# Changing an antibody Fv against a Bacteroidales OmpA-like domain

An arginine stands out from a helix at this site, offering a long aliphatic stem and a charged tip beside a small hydrophobic patch. It belongs to the target, an OmpA-like domain-containing protein from a Bacteroidales bacterium. All structures and effects described here came from computation, not experiment.

Target sequence: MDILTSNPNISIELSAHTDFVGNNQSNKVLSERRAQAVVDYLVSKGIARARLTSVGYGEEKPFVVDAVAAKKYPFLKENDILTEEFVSKLTPEQQEQANQINRRTEFRVLTTTYQ

Starting Fv: VH: EVQLVQSGAEVKKPGASVKVSCKASGYTYPFDLIYWVRQAPGQGLEWIGEILADGYGPNFNEKFKSRATLTVDTSTSTAYLELSSLRSEDTAVYYCARGRYQYYWGQGTLVTVSS VL: DIQMTQSPSSLSASVGDRVTITCKASQNIYNNLAWFQQKPGKAPKGLIYSAYSLLSGVPSRFSGSGSGTDFTLTISSLQPEDFATYYCQQGKDTPLTFGQGTKVEIK

The predicted pose of the binder on its target:
């Protein structure tokens, strides 16, 4: 929210992601709806819809562990990719933690020239 | 808790359509999936399709895709399955289920297709 | 489509017995397997999701194990209310598919 109000000329992509619980197609649909809900919220707070693109990736883009996550979760190493195969080999407690990490919303800047 | 109450039993002739309702009451989550499953007499369970509780993004078993319609009336928290071009082999109990893990089930709706 | 094959198709057991039901997927489904219980004339009831996680309110005598293609439901000490038909279901890809069921009968 603050980035969008402080930078009125940017447009962004809002992406939503799921864990591996549930089928691939339903997770794609669910993530699309979640991303749209975030867009609707931002519009209700005064952000022009034309500045916002939503996409749901479902399970397709698992989290790539960064330095912050590696410090927080001892069983993870920087640059690990939380794929279904990787997560399936974890203990049940670690699987739930990895699933929570994969259930995320992200954004990236698309343009800096919005009128 | 969520409770799912389905519409009553129906008797139909071959070639007709049926519309089965599934009303949710109590505590509901707008991004739940609603699943439709049927069970022919003495047979196992067959998945028909799914839809989000807000009506977004229905997905179908290919077997039913040309004849099935899934909708949701969000104002009444009621999901609908419509199945057209009925045949005798469509005789079954039709169930709705709801939740991330098919946690809640309706009581079932018997649809009998006979001459 | 992912095919799910249960064994046995039926079994007879006494109260207190340990019961084991197996389920085999035609391809890797990781841990995307659920177990359901169904009594005659009733809707199915969820027991286990993600191969081993019990749903709320399910007695601890039920347990699940396995990954990949081979999965097991275990009832450690069978109770009178456990006589039912049990189904596995894969949740990896559409169409979601069920095993053919295993009927657990009183001996």
């Amino acid at each position: 929210m603050d980035i969008l109000t402080s930078n009125p000329n940017i447009s962004i992509e809002l992406s939503a992601h799921t864990d591996f619980v549930g089928n691939n197609q339903s997770n794609k649909v669910l993530s699309e709806r979640r991303a749209q809900a975030v867009v609707d919220y931002l519009v209700s707070k005064g952000i022009a819809r034309a500045r916002l693109t939503s996409v749901g990736y479902g399970e397709e883009k698992p989290f790539v562990v960064d330095a912050v996550a590696a410090k927080k979760y001892p069983f993870l190493k920087e640059n690990d990719i939380l794929t279904e195969e990787f997560v399936s080999k974890l203990t049940p407690e670690q699987q739930e933690q990895a699933n929570q990490i994969n259930r995320r919303t992200e954004f990236r800047v698309l343009t800096t020239t919005y009128q | 808790e969520v409770q799912l109450v389905q519409s009553g039993a129906e008797v139909k002739k071959p070639g007709a359509s049926v519309k089965v309702s599934c009303k949710a009451s109590g505590y509901t989550y707008p991004f739940d999936l609603i699943y439709w499953v049927r069970q022919a007499p003495g047979q196992g369970l067959e998945w028909i399709g799914e839809i989000l509780a807000d009506g977004y993004g229905p997905n179908f078993n290919e077997k039913f895709k040309s004849r099935a319609t899934l909708t949701v009336d969000t104002s009444t928290s009621t999901a609908y399955l419509e199945l057209s071009s009925l045949r005798s082999e469509d005789t079954a109990v039709y169930y709705c289920a709801r939740g991330r893990y098919q946690y809640y089930w309706g009581q079932g709706t018997l649809v009998t297709v006979s001459s | 489509d992912i095919q799910m094959t249960q064994s046995p198709s039926s079994l007879s057991a006494s109260v207190g017995d340990r019961v084991t039901i197996t389920c085999k997927a035609s391809q890797n489904i990781y841990n995307n397997l659920a177990w359901f219980q169904q009594k005659p004339g009733k809707a199915p009831k969820g027991l286990i999701y993600s191969a081993y996680s019990l749903l709320s309110g399910v007695p601890s005598r039920f347990s699940g194990s396995g990954s990949g293609t081979d999965f097991t439901l275990t009832i450690s000490s069978l109770q009178p209310e456990d006589f039912a038909t049990y189904y596995c279901q894969q949740g990896k890809d559409t169409p979601l598919t069920f095993g053919q069921g295993t009927k657990v009968e009183i001996k």

Numbering is sequential along each chain. Antibody residues are marked heavy-chain or light-chain, and unmarked residues are the target's. The heavy chain initially covered the helix bearing that arginine, R33, while the light chain met N23 to Q25 and the helices around E84 and Q95. Each mutant was made from the best design so far, called the parent sequence.

## Heavy-chain D to S at position 54, light-chain G to S at position 91

Heavy-chain D54 formed a salt bridge with R33, and light-chain G91 hydrogen-bonded to N23, backbone to backbone. This mutant was predicted to bind far more weakly than the parent sequence. It could not be placed reliably; lost charge pairing or crowding at the glycine might explain that.

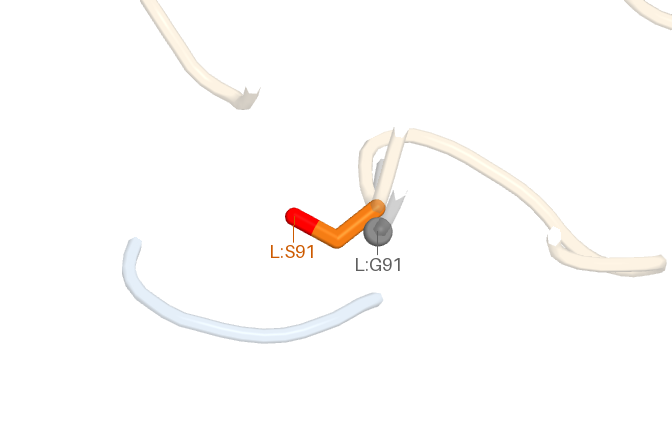
Light-chain G to S at position 91, with the old side chain gray and the new orange; target residues, blue elsewhere, are too distant to appear. These views use one predicted model apiece and draw its polar contacts as dashes; the text follows the consensus of the predictions, so the two can differ.

## Heavy-chain Y to W at position 101, light-chain Y to F at position 52

Heavy-chain Y101 rested on V21, while light-chain Y52 lay against P92 and hydrogen-bonded to Q95. The computed verdict was no real difference. Both new rings kept the packing, and the lost bond to Q95 apparently mattered little.

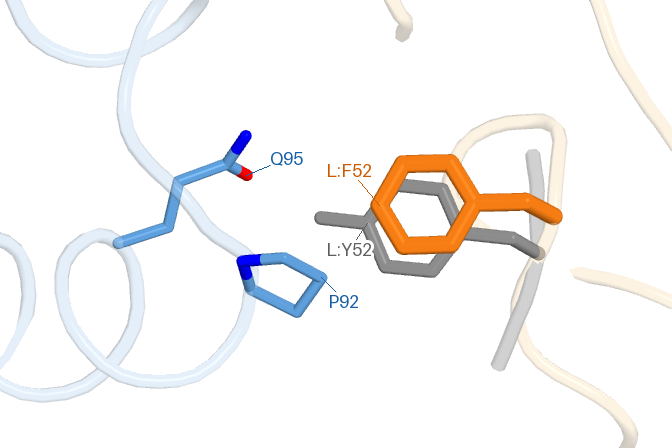
Light-chain Y to F at position 52, beside target P92 and Q95.

## Heavy-chain Y to V at position 101, light-chain N to L at position 32

Heavy-chain Y101 touched V21, and light-chain N32 hydrogen-bonded to E84. Together these changes were modelled as highly unfavorable. No dependable complex emerged. Leucine may sit poorly beside a carboxylate, though the two changes were not separated.

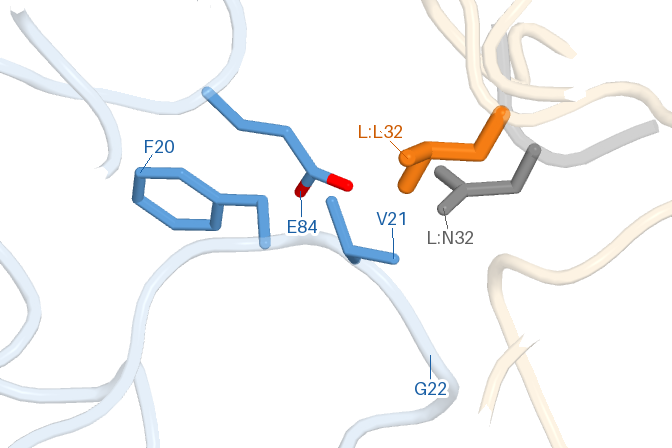
Light-chain N to L at position 32, near target F20, V21, G22 and E84.

## Heavy-chain E to S at position 50 and N to K at position 59

Heavy-chain E50 hydrogen-bonded to N23, and heavy-chain N59 grazed Q25, S26 and V29. Compared with the parent sequence, the pair was predicted to reduce affinity. The binding mode was uncertain, leaving no contacts to explain why.

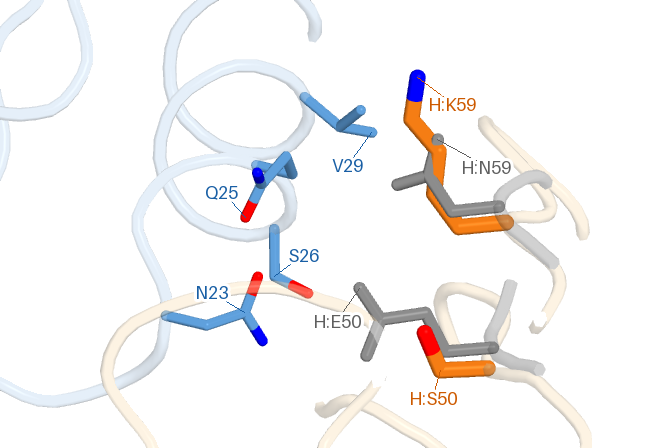
Heavy-chain E to S at position 50 and N to K at position 59, near target N23, Q25, S26 and V29.

## Heavy-chain E to F at position 50

Here the glutamate bonded to N23 was changed alone. The mutant was predicted to bind more tightly and became the parent sequence. The ring settled against Q25, S26 and V29, and covering this uncharged surface probably paid better than burying a carboxylate for a hydrogen bond.

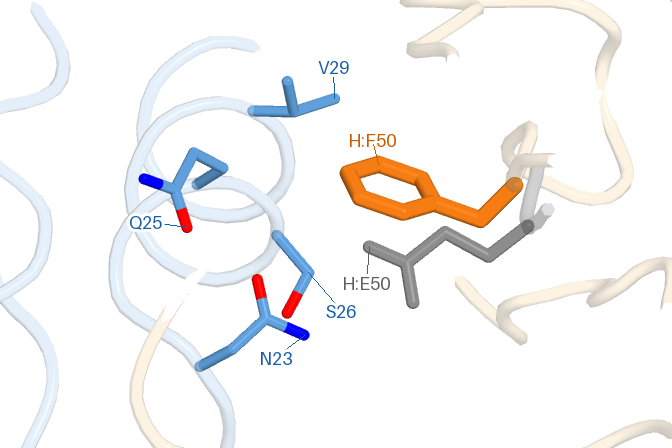
Heavy-chain E to F at position 50, with target N23, Q25, S26 and V29.

## Heavy-chain R to S at position 100, light-chain K to R at position 92

Heavy-chain R100 paired with D19 and held V21 through packing and a backbone hydrogen bond; light-chain K92 bridged E59 and E84. The prediction came out worse. Serine made no lasting contact, and the new arginine kept E84 but lost E59, so weaker charge pairing was the likely cause.

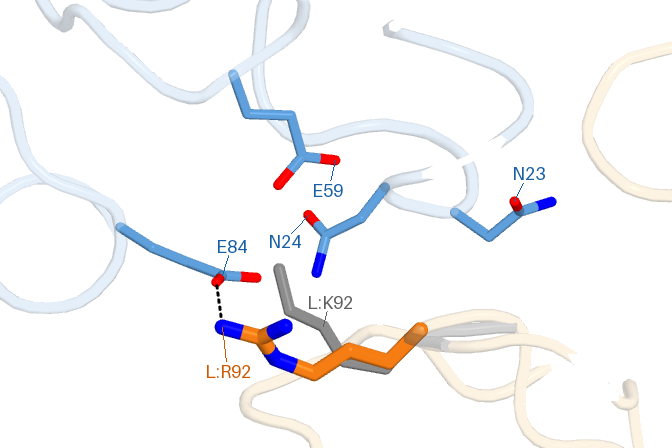
Light-chain K to R at position 92, with target N23, N24, E59 and E84.

## Heavy-chain Y to L at position 56 and G to E at position 57

Heavy-chain Y56 lay across V29, E32 and R33, hydrogen-bonding to E32, while heavy-chain G57 skimmed V29. The modelled effect was strongly unfavorable. Leucine hardly reached R33, and glutamate pressed against V29, which heavy-chain F50 no longer covered. The glutamate may have intruded on that hydrophobic patch.

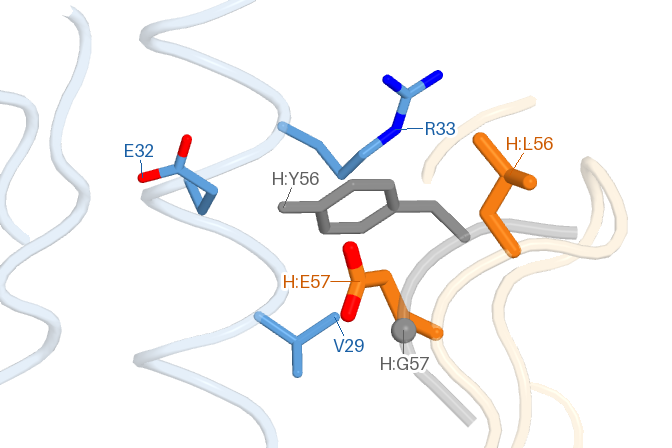
Heavy-chain Y to L at position 56 and G to E at position 57, with target V29, E32 and R33.

## Heavy-chain L to Y at position 52 and R to S at position 100

Heavy-chain L52 nestled among V29, L30 and R33, and heavy-chain R100 held D19 and V21. These changes were expected to cut affinity sharply. No convincing arrangement was found, perhaps because two separate anchors were disturbed at once.

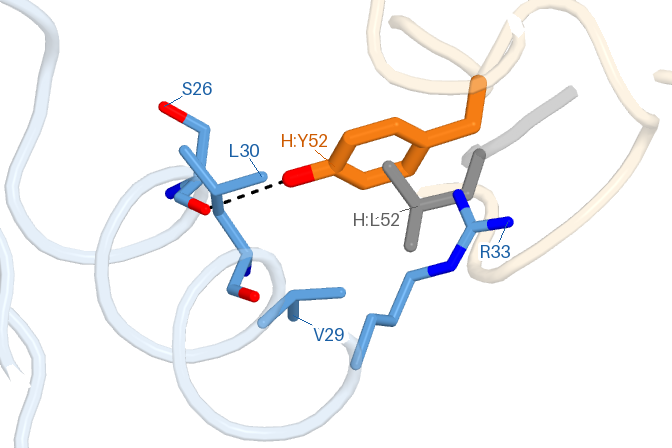
Heavy-chain L to Y at position 52, near target S26, V29, L30 and R33.

## Light-chain N to L at position 31 and L to D at position 96

Light-chain N31 by now only brushed Q95, and light-chain L96 leaned on N23. Predicted binding was tighter, and both changes joined heavy-chain F50 in the parent sequence. The leucine and neighboring light-chain Y30 met S88, while the aspartate hydrogen-bonded to N23, although light-chain D93 and T94 let go of Q25. Either the added packing or a polar partner for N23 could have supplied the gain.

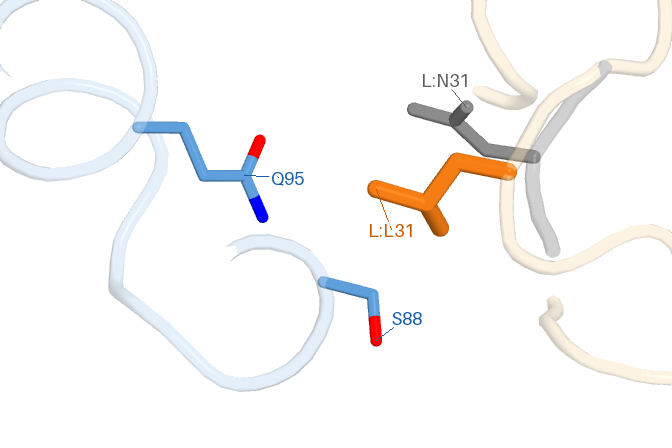
Light-chain N to L at position 31, with target S88 and Q95.

## Heavy-chain L to F at position 52

The leucine lay against V29, L30 and R33. The computed verdict on phenylalanine was far worse. It lost R33, and heavy-chain F50 lost Q25 and V29, suggesting that the larger ring disrupted a snug fit.

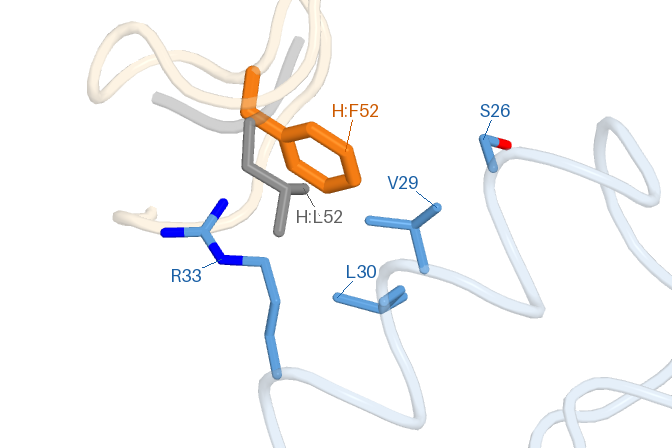
Heavy-chain L to F at position 52, with target S26, V29, L30 and R33.

## Heavy-chain L to Y at position 52

The same leucine, set among V29, L30 and R33, now became tyrosine with no accompanying change. This was modelled as very unfavorable. Tyrosine hydrogen-bonded to the backbone of S26 and L30, but heavy-chain F50 again lost Q25 and V29. New hydrogen bonds apparently could not repay spoiled packing.

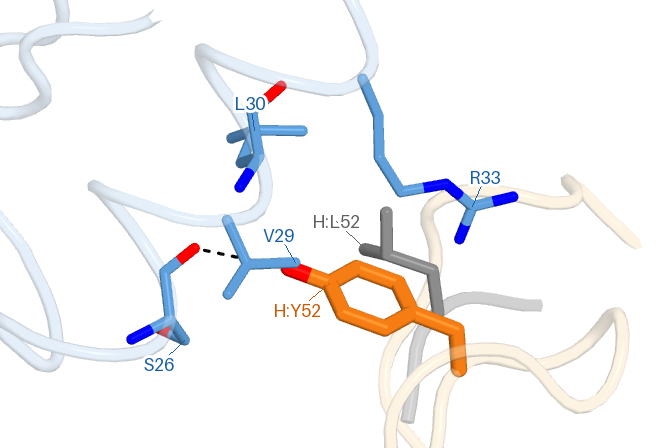
Heavy-chain L to Y at position 52, with target S26, V29, L30 and R33.

## Heavy-chain Y to A at position 56, light-chain N to R at position 32

Heavy-chain Y56 spanned V29 to Q36, hydrogen-bonding to E32 and Q36; light-chain N32 bonded to E84. The pair was predicted roughly to preserve affinity and was not kept. Alanine retained only R33. Arginine bonded to the backbone of F20 and G22 and bridged E59 and E84, while light-chain K92 lost E59. Its gains may have offset the missing ring.

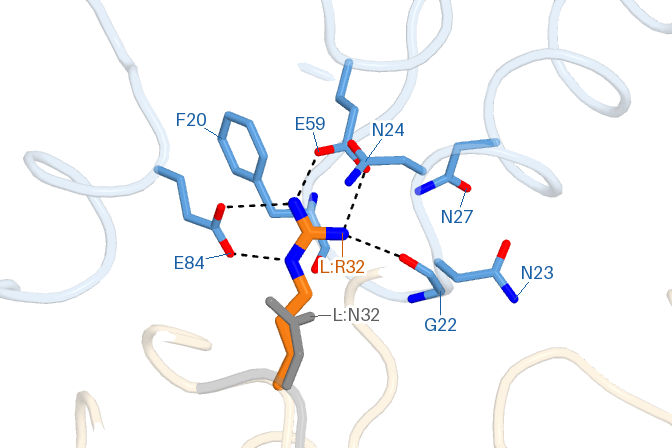
Light-chain N to R at position 32, with nearby target residues including F20, G22, E59 and E84.

## Heavy-chain D to Y at position 54, light-chain Y to L at position 52

Heavy-chain D54 paired with R33, and light-chain Y52 met P92 and Q95. The mutant was expected to bind much more weakly. Neither replacement engaged the target well, and heavy-chain Y56 lost its bonds to E32 and Q36. Removing the salt bridge plausibly loosened that whole loop.

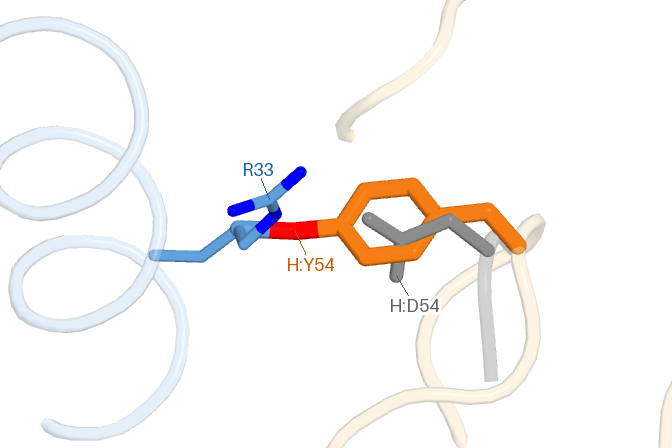
Heavy-chain D to Y at position 54, beside target R33.

## Heavy-chain L to A at position 33, light-chain Y to R at position 52

Heavy-chain L33 touched S26, and light-chain Y52 contacted P92 and Q95. The prediction showed little difference, so the parent sequence stood. Both replacements made only glancing contact, and light-chain bonds to N23, N24 and E84 were lost. Heavy-chain Y35 picked up N23 and S26, perhaps compensating.

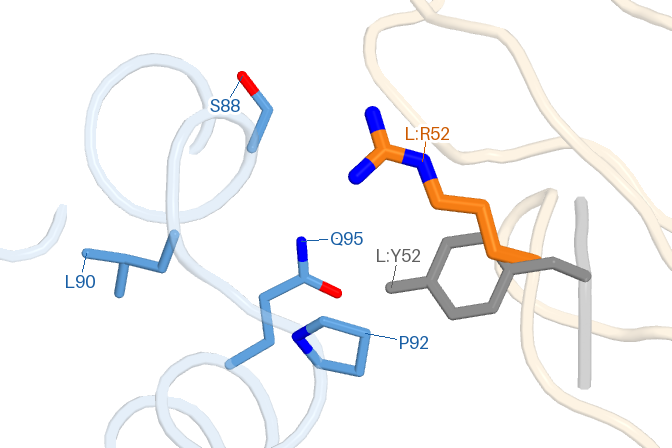
Light-chain Y to R at position 52, near target S88, L90, P92 and Q95.

## Heavy-chain L to V at position 52, light-chain L to F at position 31

Heavy-chain L52 covered V29, L30 and R33, and light-chain L31 rested on S88. The computed effect was unfavorable. Phenylalanine kept S88, but valine scarcely reached V29 and R33, so it was probably too short.

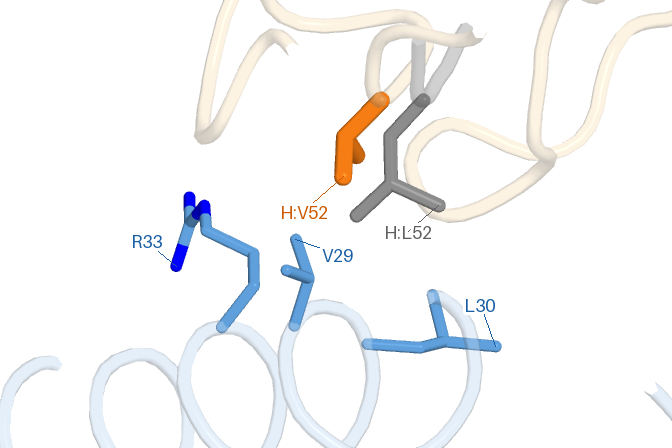
Heavy-chain L to V at position 52, with target V29, L30 and R33.

## Heavy-chain Y to H at position 56 and R to G at position 100

Heavy-chain Y56 ran along the R33 helix, and heavy-chain R100 gripped D19 and V21, despite the like charge of R103 nearby. The changes were predicted to reduce affinity greatly. Histidine only brushed R33 and glycine held nothing, so two regions probably loosened without compensation.

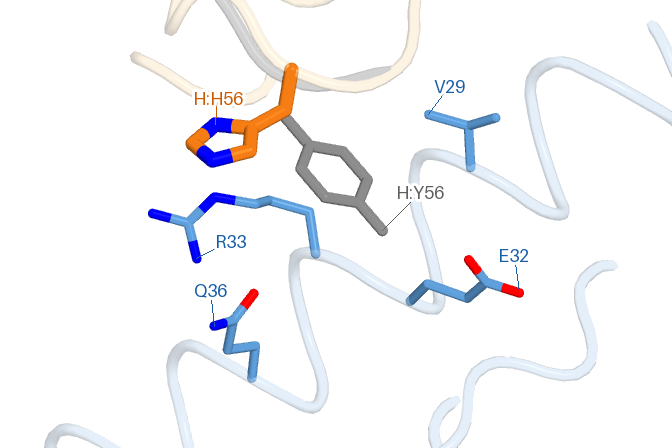
Heavy-chain Y to H at position 56, with target V29, E32, R33 and Q36.

## Heavy-chain Y to N at position 101

The tyrosine rested on V21. Mutant and parent sequence were predicted to bind about equally, and the change was not kept. Asparagine largely gave up that contact, suggesting it was peripheral.

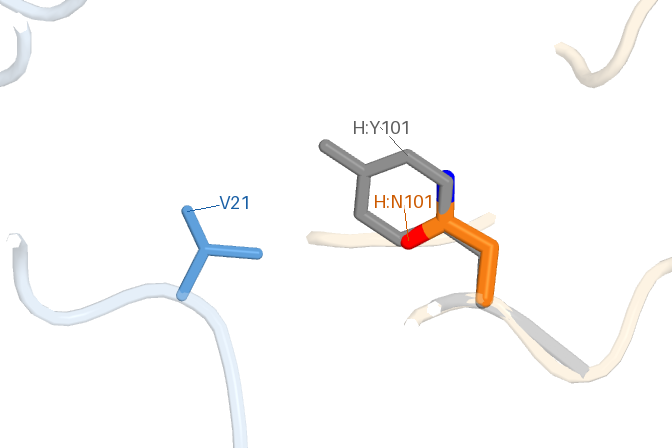
Heavy-chain Y to N at position 101, beside target V21.

## Heavy-chain F to R at position 50 and R to G at position 100

Heavy-chain F50 covered Q25, S26 and V29, and heavy-chain R100 held D19 and V21. The modelled result was far worse. The new arginine engaged only S26, and glycine made no stable contact. Lost hydrophobic cover and the lost salt bridge may both have contributed.

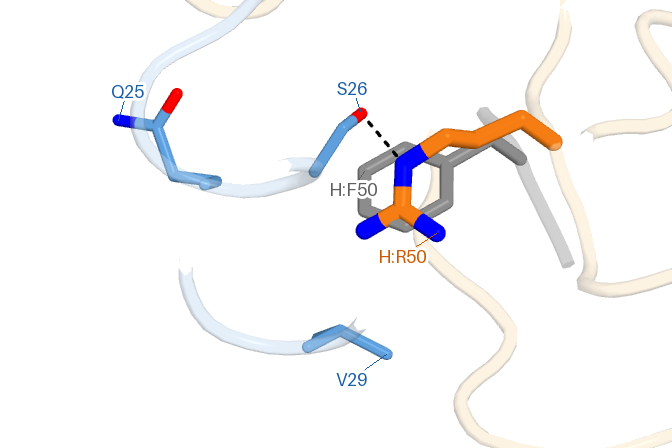
Heavy-chain F to R at position 50, with target Q25, S26 and V29.

## The final design and what the target wants

The best design carried heavy-chain E to F at position 50, with light-chain N to L at position 31 and L to D at position 96. It was predicted to bind far better than the start, though its modelled interface was only moderately certain.

Final Fv: VH: EVQLVQSGAEVKKPGASVKVSCKASGYTYPFDLIYWVRQAPGQGLEWIGFILADGYGPNFNEKFKSRATLTVDTSTSTAYLELSSLRSEDTAVYYCARGRYQYYWGQGTLVTVSS VL: DIQMTQSPSSLSASVGDRVTITCKASQNIYLNLAWFQQKPGKAPKGLIYSAYSLLSGVPSRFSGSGSGTDFTLTISSLQPEDFATYYCQQGKDTPDTFGQGTKVEIK

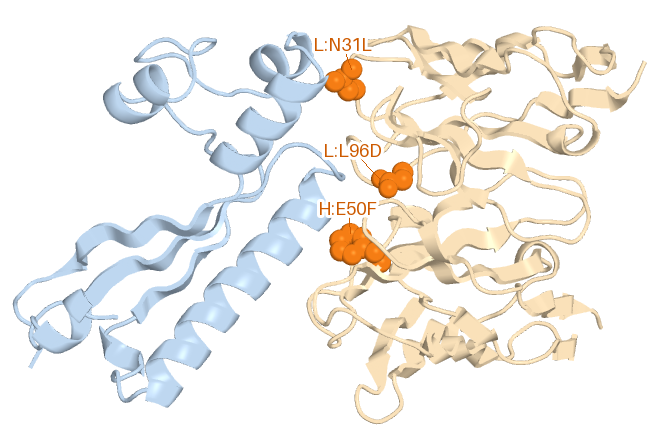
The final complex, with the target pale blue, the Fv pale orange and the changed side chains as orange spheres.

The predictions favored well-fitted hydrophobic cover around V29: phenylalanine at heavy-chain position 50 and leucine at heavy-chain position 52, where aromatic rings should be avoided and valine looked too small. They also favored complementary charges, with heavy-chain D54 facing R33, heavy-chain R100 facing D19, and light-chain K92 between E59 and E84. Every mutant replacing one of these fared worse, although each carried a second change.

Light-chain leucine at position 31 beside S88 and aspartate at position 96 beside N23 were favored as a pair. Heavy-chain Y56 seemed worth keeping, since its loss was tolerated only as alanine alongside arginine at light-chain position 32, a site where polar side chains looked safer than leucine. Heavy-chain position 101 and light-chain position 52 appeared more forgiving. Above all, the predictions argued against trading close packing on the R33 helix for extra hydrogen bonds.